Student: A methionine near the C-terminus of the target sits among several of the binder's aromatic rings. The target is McbR, an HTH-type transcriptional regulator from Burkholderiales, and its partner is a 92-residue minibinder.

Target sequence: MTLAHGASRDDDDTLPGRIARTLVERIITGQLRPGERVGQDALAAEFGASHVPVREAFRRVEARGLLVSEPRKGVRVSSLDEASIVEITRMRGALESLALRHAMAAMSAGDLARAQAAIDAGDKARDMRDWEAANRAFHEALYRPCAMPRLLATIDMLHESRTRYMHVTASCVAWDPGSQREHLELLDAVRQGEVERACRLLEAHIEEAGEILVRGLAIWRMTVVGEP

Starting binder: SYLEKRPPEHRRAFHRFQEVFKQFAELRARADPGDPDEMDELERLLKEAMRLVRKFARIERERGDKEAERGYRTRLEAMERLYREHQRKKAR

Predicted starting complex, target first:
Amino acid sequence: MTLAHGASRDDDDTLPGRIARTLVERIITGQLRPGERVGQDALAAEFGASHVPVREAFRRVEARGLLVSEPRKGVRVSSLDEASIVEITRMRGALESLALRHAMAAMSAGDLARAQAAIDAGDKARDMRDWEAANRAFHEALYRPCAMPRLLATIDMLHESRTRYMHVTASCVAWDPGSQREHLELLDAVRQGEVERACRLLEAHIEEAGEILVRGLAIWRMTVVGEP
Amino acid sequence: SYLEKRPPEHRRAFHRFQEVFKQFAELRARADPGDPDEMDELERLLKEAMRLVRKFARIERERGDKEAERGYRTRLEAMERLYREHQRKKAR
């Protein structure tokens, strides 16, 4: 995860904060699966803690929509659904295009070099986790010059949500880690100052990524939930 | 649930699909693209999974359940993309 500091560092350094951060990471990476029960006793033992900080951590993670409490069924990882992917994808298209448009007015040679390095890192990725990190670094390099911190924070939250879907459905998607053509084409448009072309390429790229996740979720639901 | 409303034969075939696709996913995560035996096994598993989904789509069409049929056809399209990717890797 490129940016893990949505909350203050002081909150992240407390015991409930450390437990919450670990839970979020496990949920986002798919180590804790959608619908999986999360037991207080096991977590308390793992962290050497009482149940008090564990319950506080649960509340924090639940407030982020990643855990749900069910009567008599305990606390479970929240489910995944197609409508959320579609909404996230639409928001990403609009917000990242806005960020890119403003960023291109202030793009430096250093920003372009960081974007290229991220493409190179993606070419060398050996698994989905490494590729996702490279993908995030590429987009961040392109957007950072926009100097719009509230926009960038919102984009980060959307990427966090998308990454969860990607990790959970990884075995169900047609993924080719050696293909970086879309990123190279986008970077070329950015380097040449072609704002409208860059935004169109970015929006198409984001839309295609969303369609891949919808297809992956459909297969995942058949294999795990038992529904068509 | 959906499967509870289906005959035992259909439920058994559906569980067979889940088992086959799980084996596919596990092998795909570790397979060496340069190992022809592993690539052939991936193809076999994926083709069997697709065959089962086609069967489910036909069953739901015959039952008149258009929503279920459409769901299987959508999943089948996604699996066909996996198959095309696999064929491209074998050709290299």

How do they fit together?

Tutor: All structures and binding effects here are evaluated computationally, and none is measured. That methionine is the target's Met222, surrounded by binder residues Phe14 and Phe17 from helix 1, Val53 from helix 2, and Tyr72 and Arg75 from helix 3. Helix 3 also runs past the target's Arg215, Ala218 and Ile219, and the site extends to a second target segment around Cys172.

Student: What does Ala78→Gly do in binder helix 3?

Tutor: It is predicted to destabilize the complex. Alanine rests against the target's Arg215 and Ile219, but the glycine design cannot be placed reliably on the target, so there are no new contacts to compare. The starting binder remains the working design.

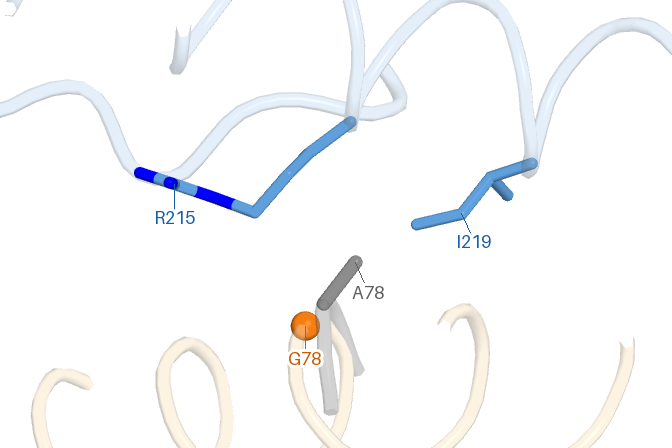
Ala78→Gly, overlaid on the earlier design's pose, with the old side chain in gray, the new residue in orange, and the target's Arg215 and Ile219 in blue. Each close-up shows one of several predicted models, with close polar atoms joined by dashes; a bond that most other predictions lack is treated as absent in the text.

Student: And Arg81→Asp, a turn further along?

Tutor: Predicted affinity increases. The binder's arginine lies against the target's Arg215, bringing positive charges together, whereas aspartate forms a salt bridge with it. Exchanging repulsion for attraction is the likely benefit. Binder Arg28 also gains a hydrogen bond to the backbone of target Ala170. This becomes the working design.

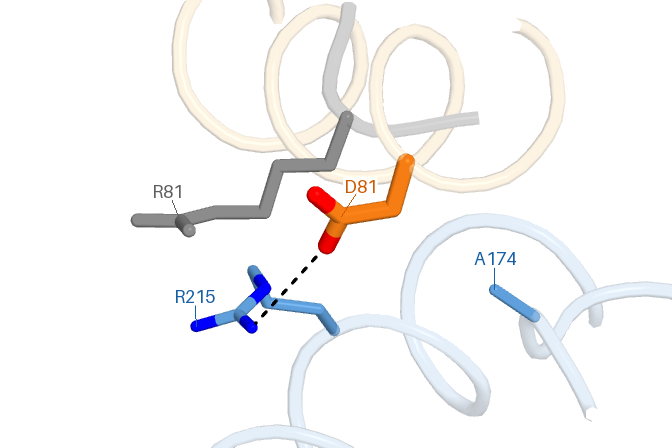
Arg81→Asp beside the target's Ala174 and Arg215.

Student: What about Ala78→Gly with Asp81 in place?

Tutor: The predicted effect is large and positive. Glycine only grazes the target's Arg215 and Ile219, where alanine rests against both, but binder Arg75 now reaches Ile219 and binder Glu77 reaches Arg215. Removing the methyl group may let the helices settle closer, which could be unfavorable while position 81 still repels Arg215. That is an inference, but the same swap clearly fares differently in the two backgrounds. Gly78 is carried forward.

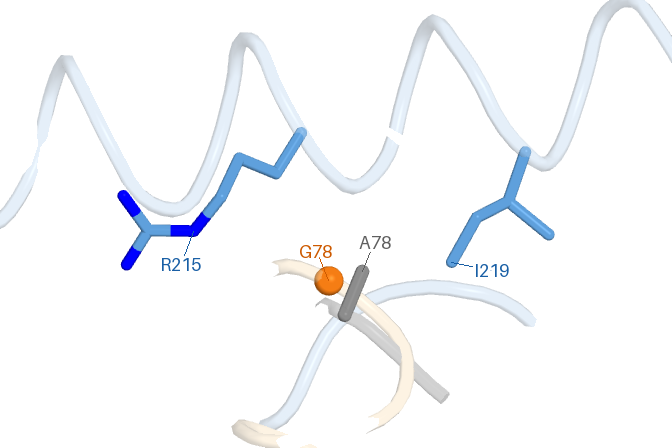
Ala78→Gly facing the target's Arg215 and Ile219.

Student: How does Gly78→Ile compare?

Tutor: It scores far below the working design. Isoleucine makes fuller contact than glycine with the target's Arg215 and Ile219, yet binder Thr74 and Glu77 both lose Arg215. The branched side chain probably acts as a wedge, making its own contacts at its neighbors' expense. Glycine stays.

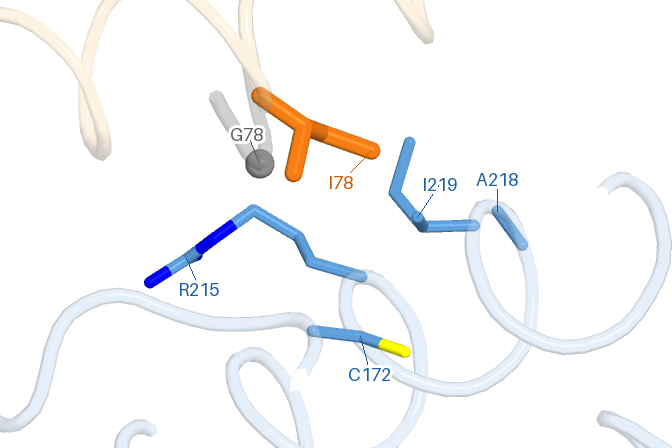
Gly78→Ile among the target's Cys172, Arg215, Ala218 and Ile219.

Student: What happens with Arg75→Ala, also in helix 3?

Tutor: This swap is predicted to stabilize the complex. Arginine leans on the target's Ala218, Ile219 and Met222 and hydrogen-bonds to the Ala218 backbone. Alanine keeps only the packing against Ala218 and Ile219. Elsewhere, binder Tyr2 and Phe14 pick up target Glu227, and binder Arg70 forms a salt bridge with target Glu82. A small nonpolar group plausibly suits this hydrophobic patch better than a long, charged one. Ala75 joins the working design.

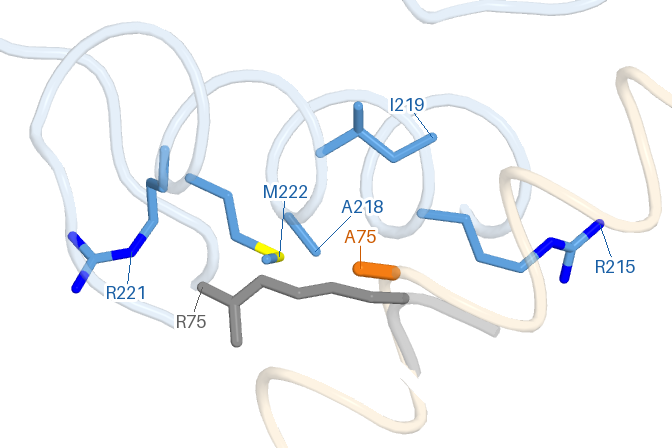
Arg75→Ala along the target helix bearing Ala218, Ile219 and Met222.

Student: And Phe14→Leu in helix 1?

Tutor: Predicted affinity is about the same. The ring touches the target's Met222, Gly226 and Glu227, while leucine retains only Gly226. Binder Gln18 gains contact with target Thr223, which may compensate. The working design keeps Phe14.

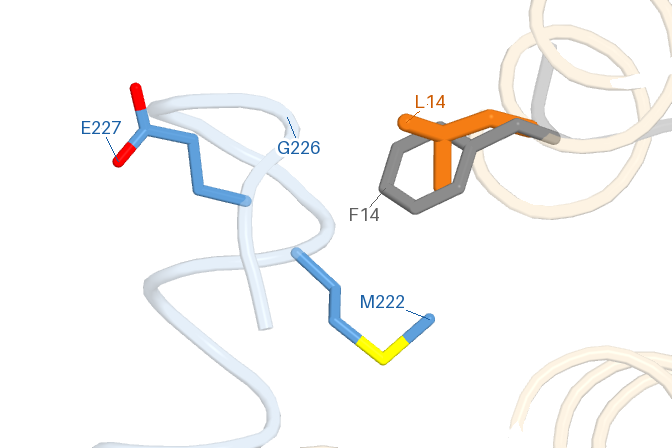
Phe14→Leu near the target's Met222, Gly226 and Glu227.

Student: What does Tyr72→Leu do in helix 3?

Tutor: The predicted effect is neutral. Like tyrosine, leucine sits against the target's Met222 and Pro228, so a ring seems unnecessary for that packing. Some contacts elsewhere drop away, including binder Phe56 with Met222, at no evident cost. Tyr72 is retained.

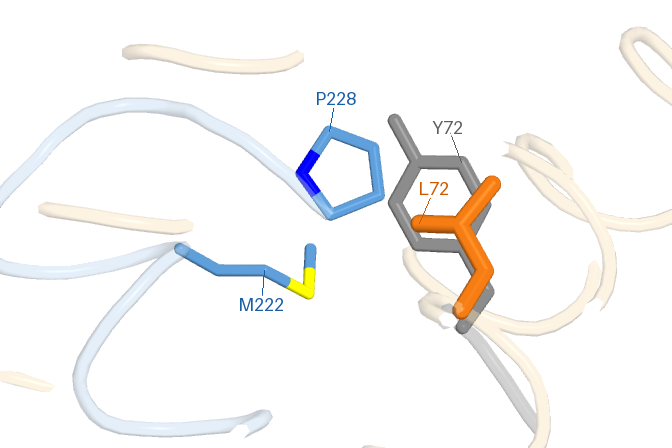
Tyr72→Leu beside the target's Met222 and Pro228.

Student: How about Gln18→Arg in helix 1?

Tutor: That design scores level with the working one. Glutamine hydrogen-bonds to the target backbone at Met222. The longer arginine also bonds to the backbone of Thr223 and Val224 and lies against Thr223, while binder Phe14 loses target Glu227. The extra hydrogen bonds bring no net gain, so Gln18 stays.

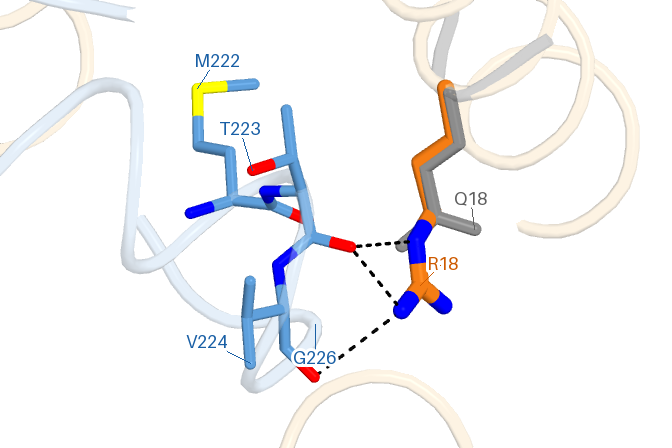
Gln18→Arg with the target's Met222, Thr223 and Val224.

Student: And Gly71→Val in helix 3?

Tutor: It is predicted neither to stabilize nor to destabilize the complex. Glycine just brushes the target's Ala218 and Pro228, and valine fits against both. There appears to be room for a branched side chain here, unlike at position 78, but the swap is not carried forward.

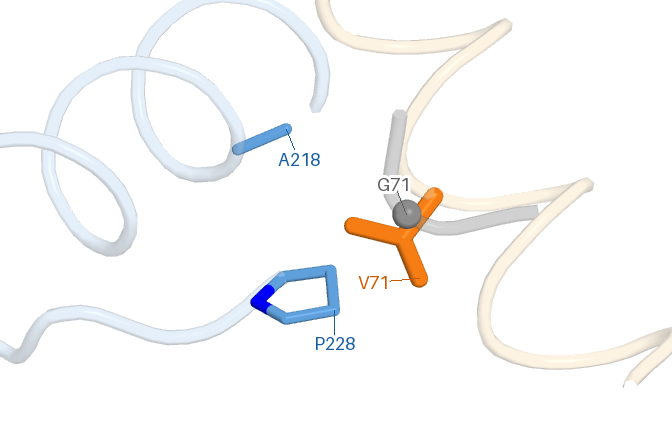
Gly71→Val next to the target's Ala218 and Pro228.

Student: What comes of Glu77→His in the same helix?

Tutor: Predicted affinity hardly moves. Either side chain lies against the target's Arg215. Glutamate makes no salt bridge there, which may explain why its charge is dispensable. Glu77 remains.

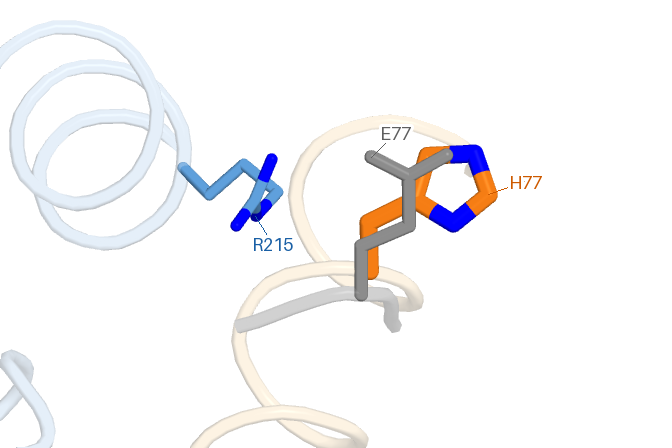
Glu77→His beside the target's Arg215.

Student: How does Tyr72→Phe fare?

Tutor: It scores about even with the working design. Phenylalanine preserves the contacts with target Met222 and Pro228, although binder Phe14 slips off target Glu227. The tyrosine hydroxyl seems to contribute little, and the working design is unchanged.

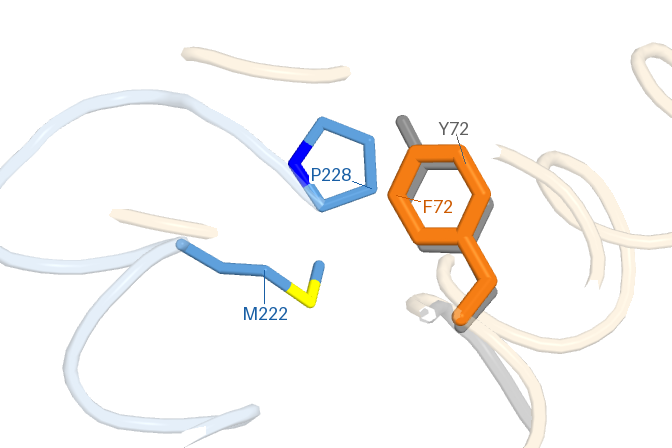
Tyr72→Phe with the target's Met222 and Pro228.

Student: And Tyr72→Trp?

Tutor: The predicted effect is negligible. The larger ring keeps target Met222 but gives up Pro228. Around it, binder Ala75 gains Met222 as Val53 loses it, and binder Tyr2 and Phe14 part from target Glu227. The contacts rearrange without a net benefit, so tyrosine stays.

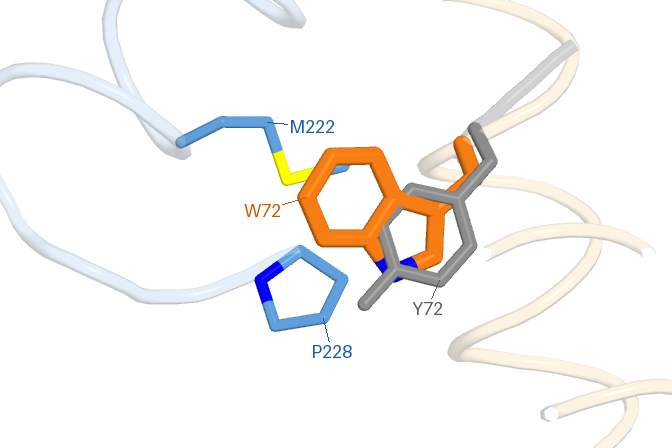
Tyr72→Trp near the target's Met222 and Pro228.

Student: What about Arg70→Ser in helix 3?

Tutor: Predicted affinity holds steady. The salt bridge to target Glu82 disappears, serine finds no lasting partner on the target, and binder Arg88 loses target Trp175 and Pro177. The contacts don't explain why these losses cost nothing. Arg70 is kept.

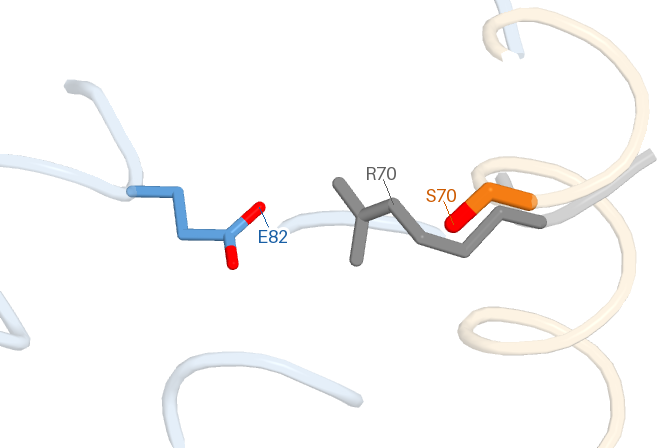
Arg70→Ser with the target's Glu82.

Student: And Tyr2→Phe, in the binder's N-terminal loop?

Tutor: The two designs score alike. Both rings lie against the target's Glu227 and Pro228, suggesting that this hydroxyl is optional too. Binder Arg88 again lets go of target Trp175 and Pro177. Tyr2 remains.

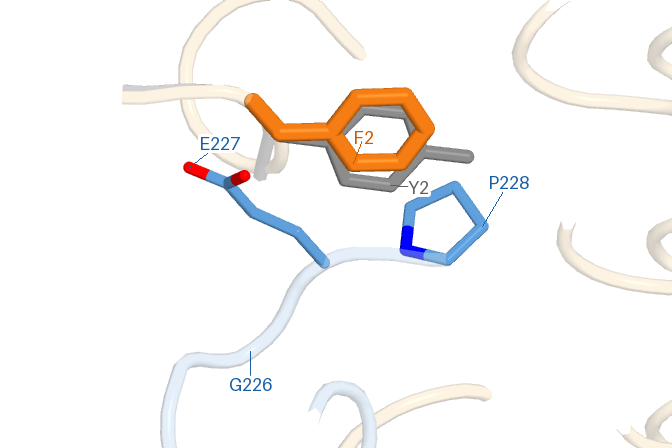
Tyr2→Phe beside the target's Gly226, Glu227 and Pro228.

Student: What does Arg88→Trp do, toward the end of helix 3?

Tutor: It leaves predicted affinity essentially unchanged. Arginine forms a salt bridge with target Asp176, bonds to the Trp175 backbone and touches Pro177. Tryptophan keeps only Pro177, while binder Glu85 gains packing against Trp175 and binder Phe14 loses target Glu227. The polar contacts at this edge appear replaceable, but the swap is not adopted.

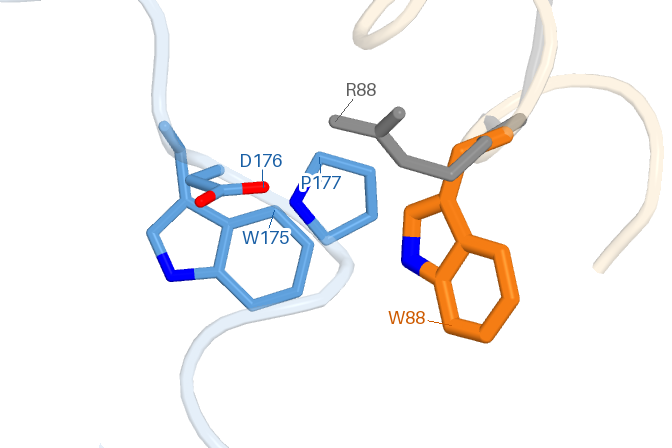
Arg88→Trp by the target's Trp175, Asp176 and Pro177.

Student: Which design ranks highest overall?

Tutor: The one combining Arg75→Ala, Ala78→Gly and Arg81→Asp. It scores far above the start, and its interface is predicted with confidence.

Its sequence: SYLEKRPPEHRRAFHRFQEVFKQFAELRARADPGDPDEMDELERLLKEAMRLVRKFARIERERGDKEAERGYRTALEGMEDLYREHQRKKAR

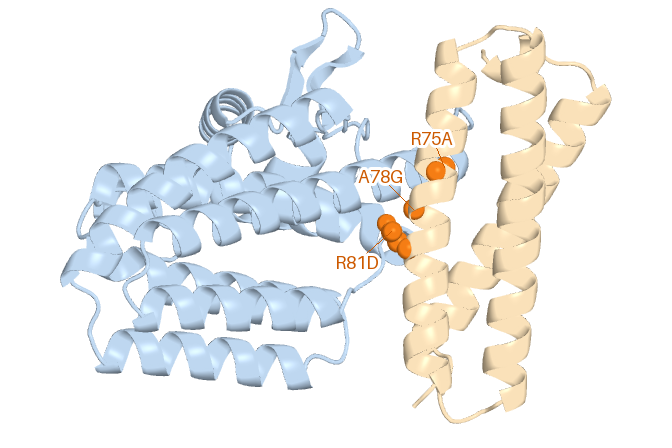
The whole final complex, with the target in pale blue, the binder in pale orange, and side chains that differ from the start as orange spheres.

Student: So what does this target want from a binder?

Tutor: The predictions favor a helix 3 with small side chains facing the target's Arg215, Ala218 and Ile219, and a negative charge to pair with Arg215. On the binder, that means aspartate at 81, alanine at 75 and, provided Asp81 is present, glycine at 78. They argue against arginine at 75 or 81 and against a bulky residue such as isoleucine at 78.

Hydrophobic binder residues Phe14, Phe17, Val53, Phe56 and Tyr72 enclose the target's Met222, while binder Phe21 and Met79 cover target Ile219. Of these, only 14 and 72 are varied, and both accept other sizable nonpolar side chains, so the case for the rest depends on modelled contacts alone. Binder positions 2, 18, 70, 71, 77 and 88 tolerate their swaps without gain. Above all, the predictions favor matched charge and an uncrowded fit along the target's Arg215 helix.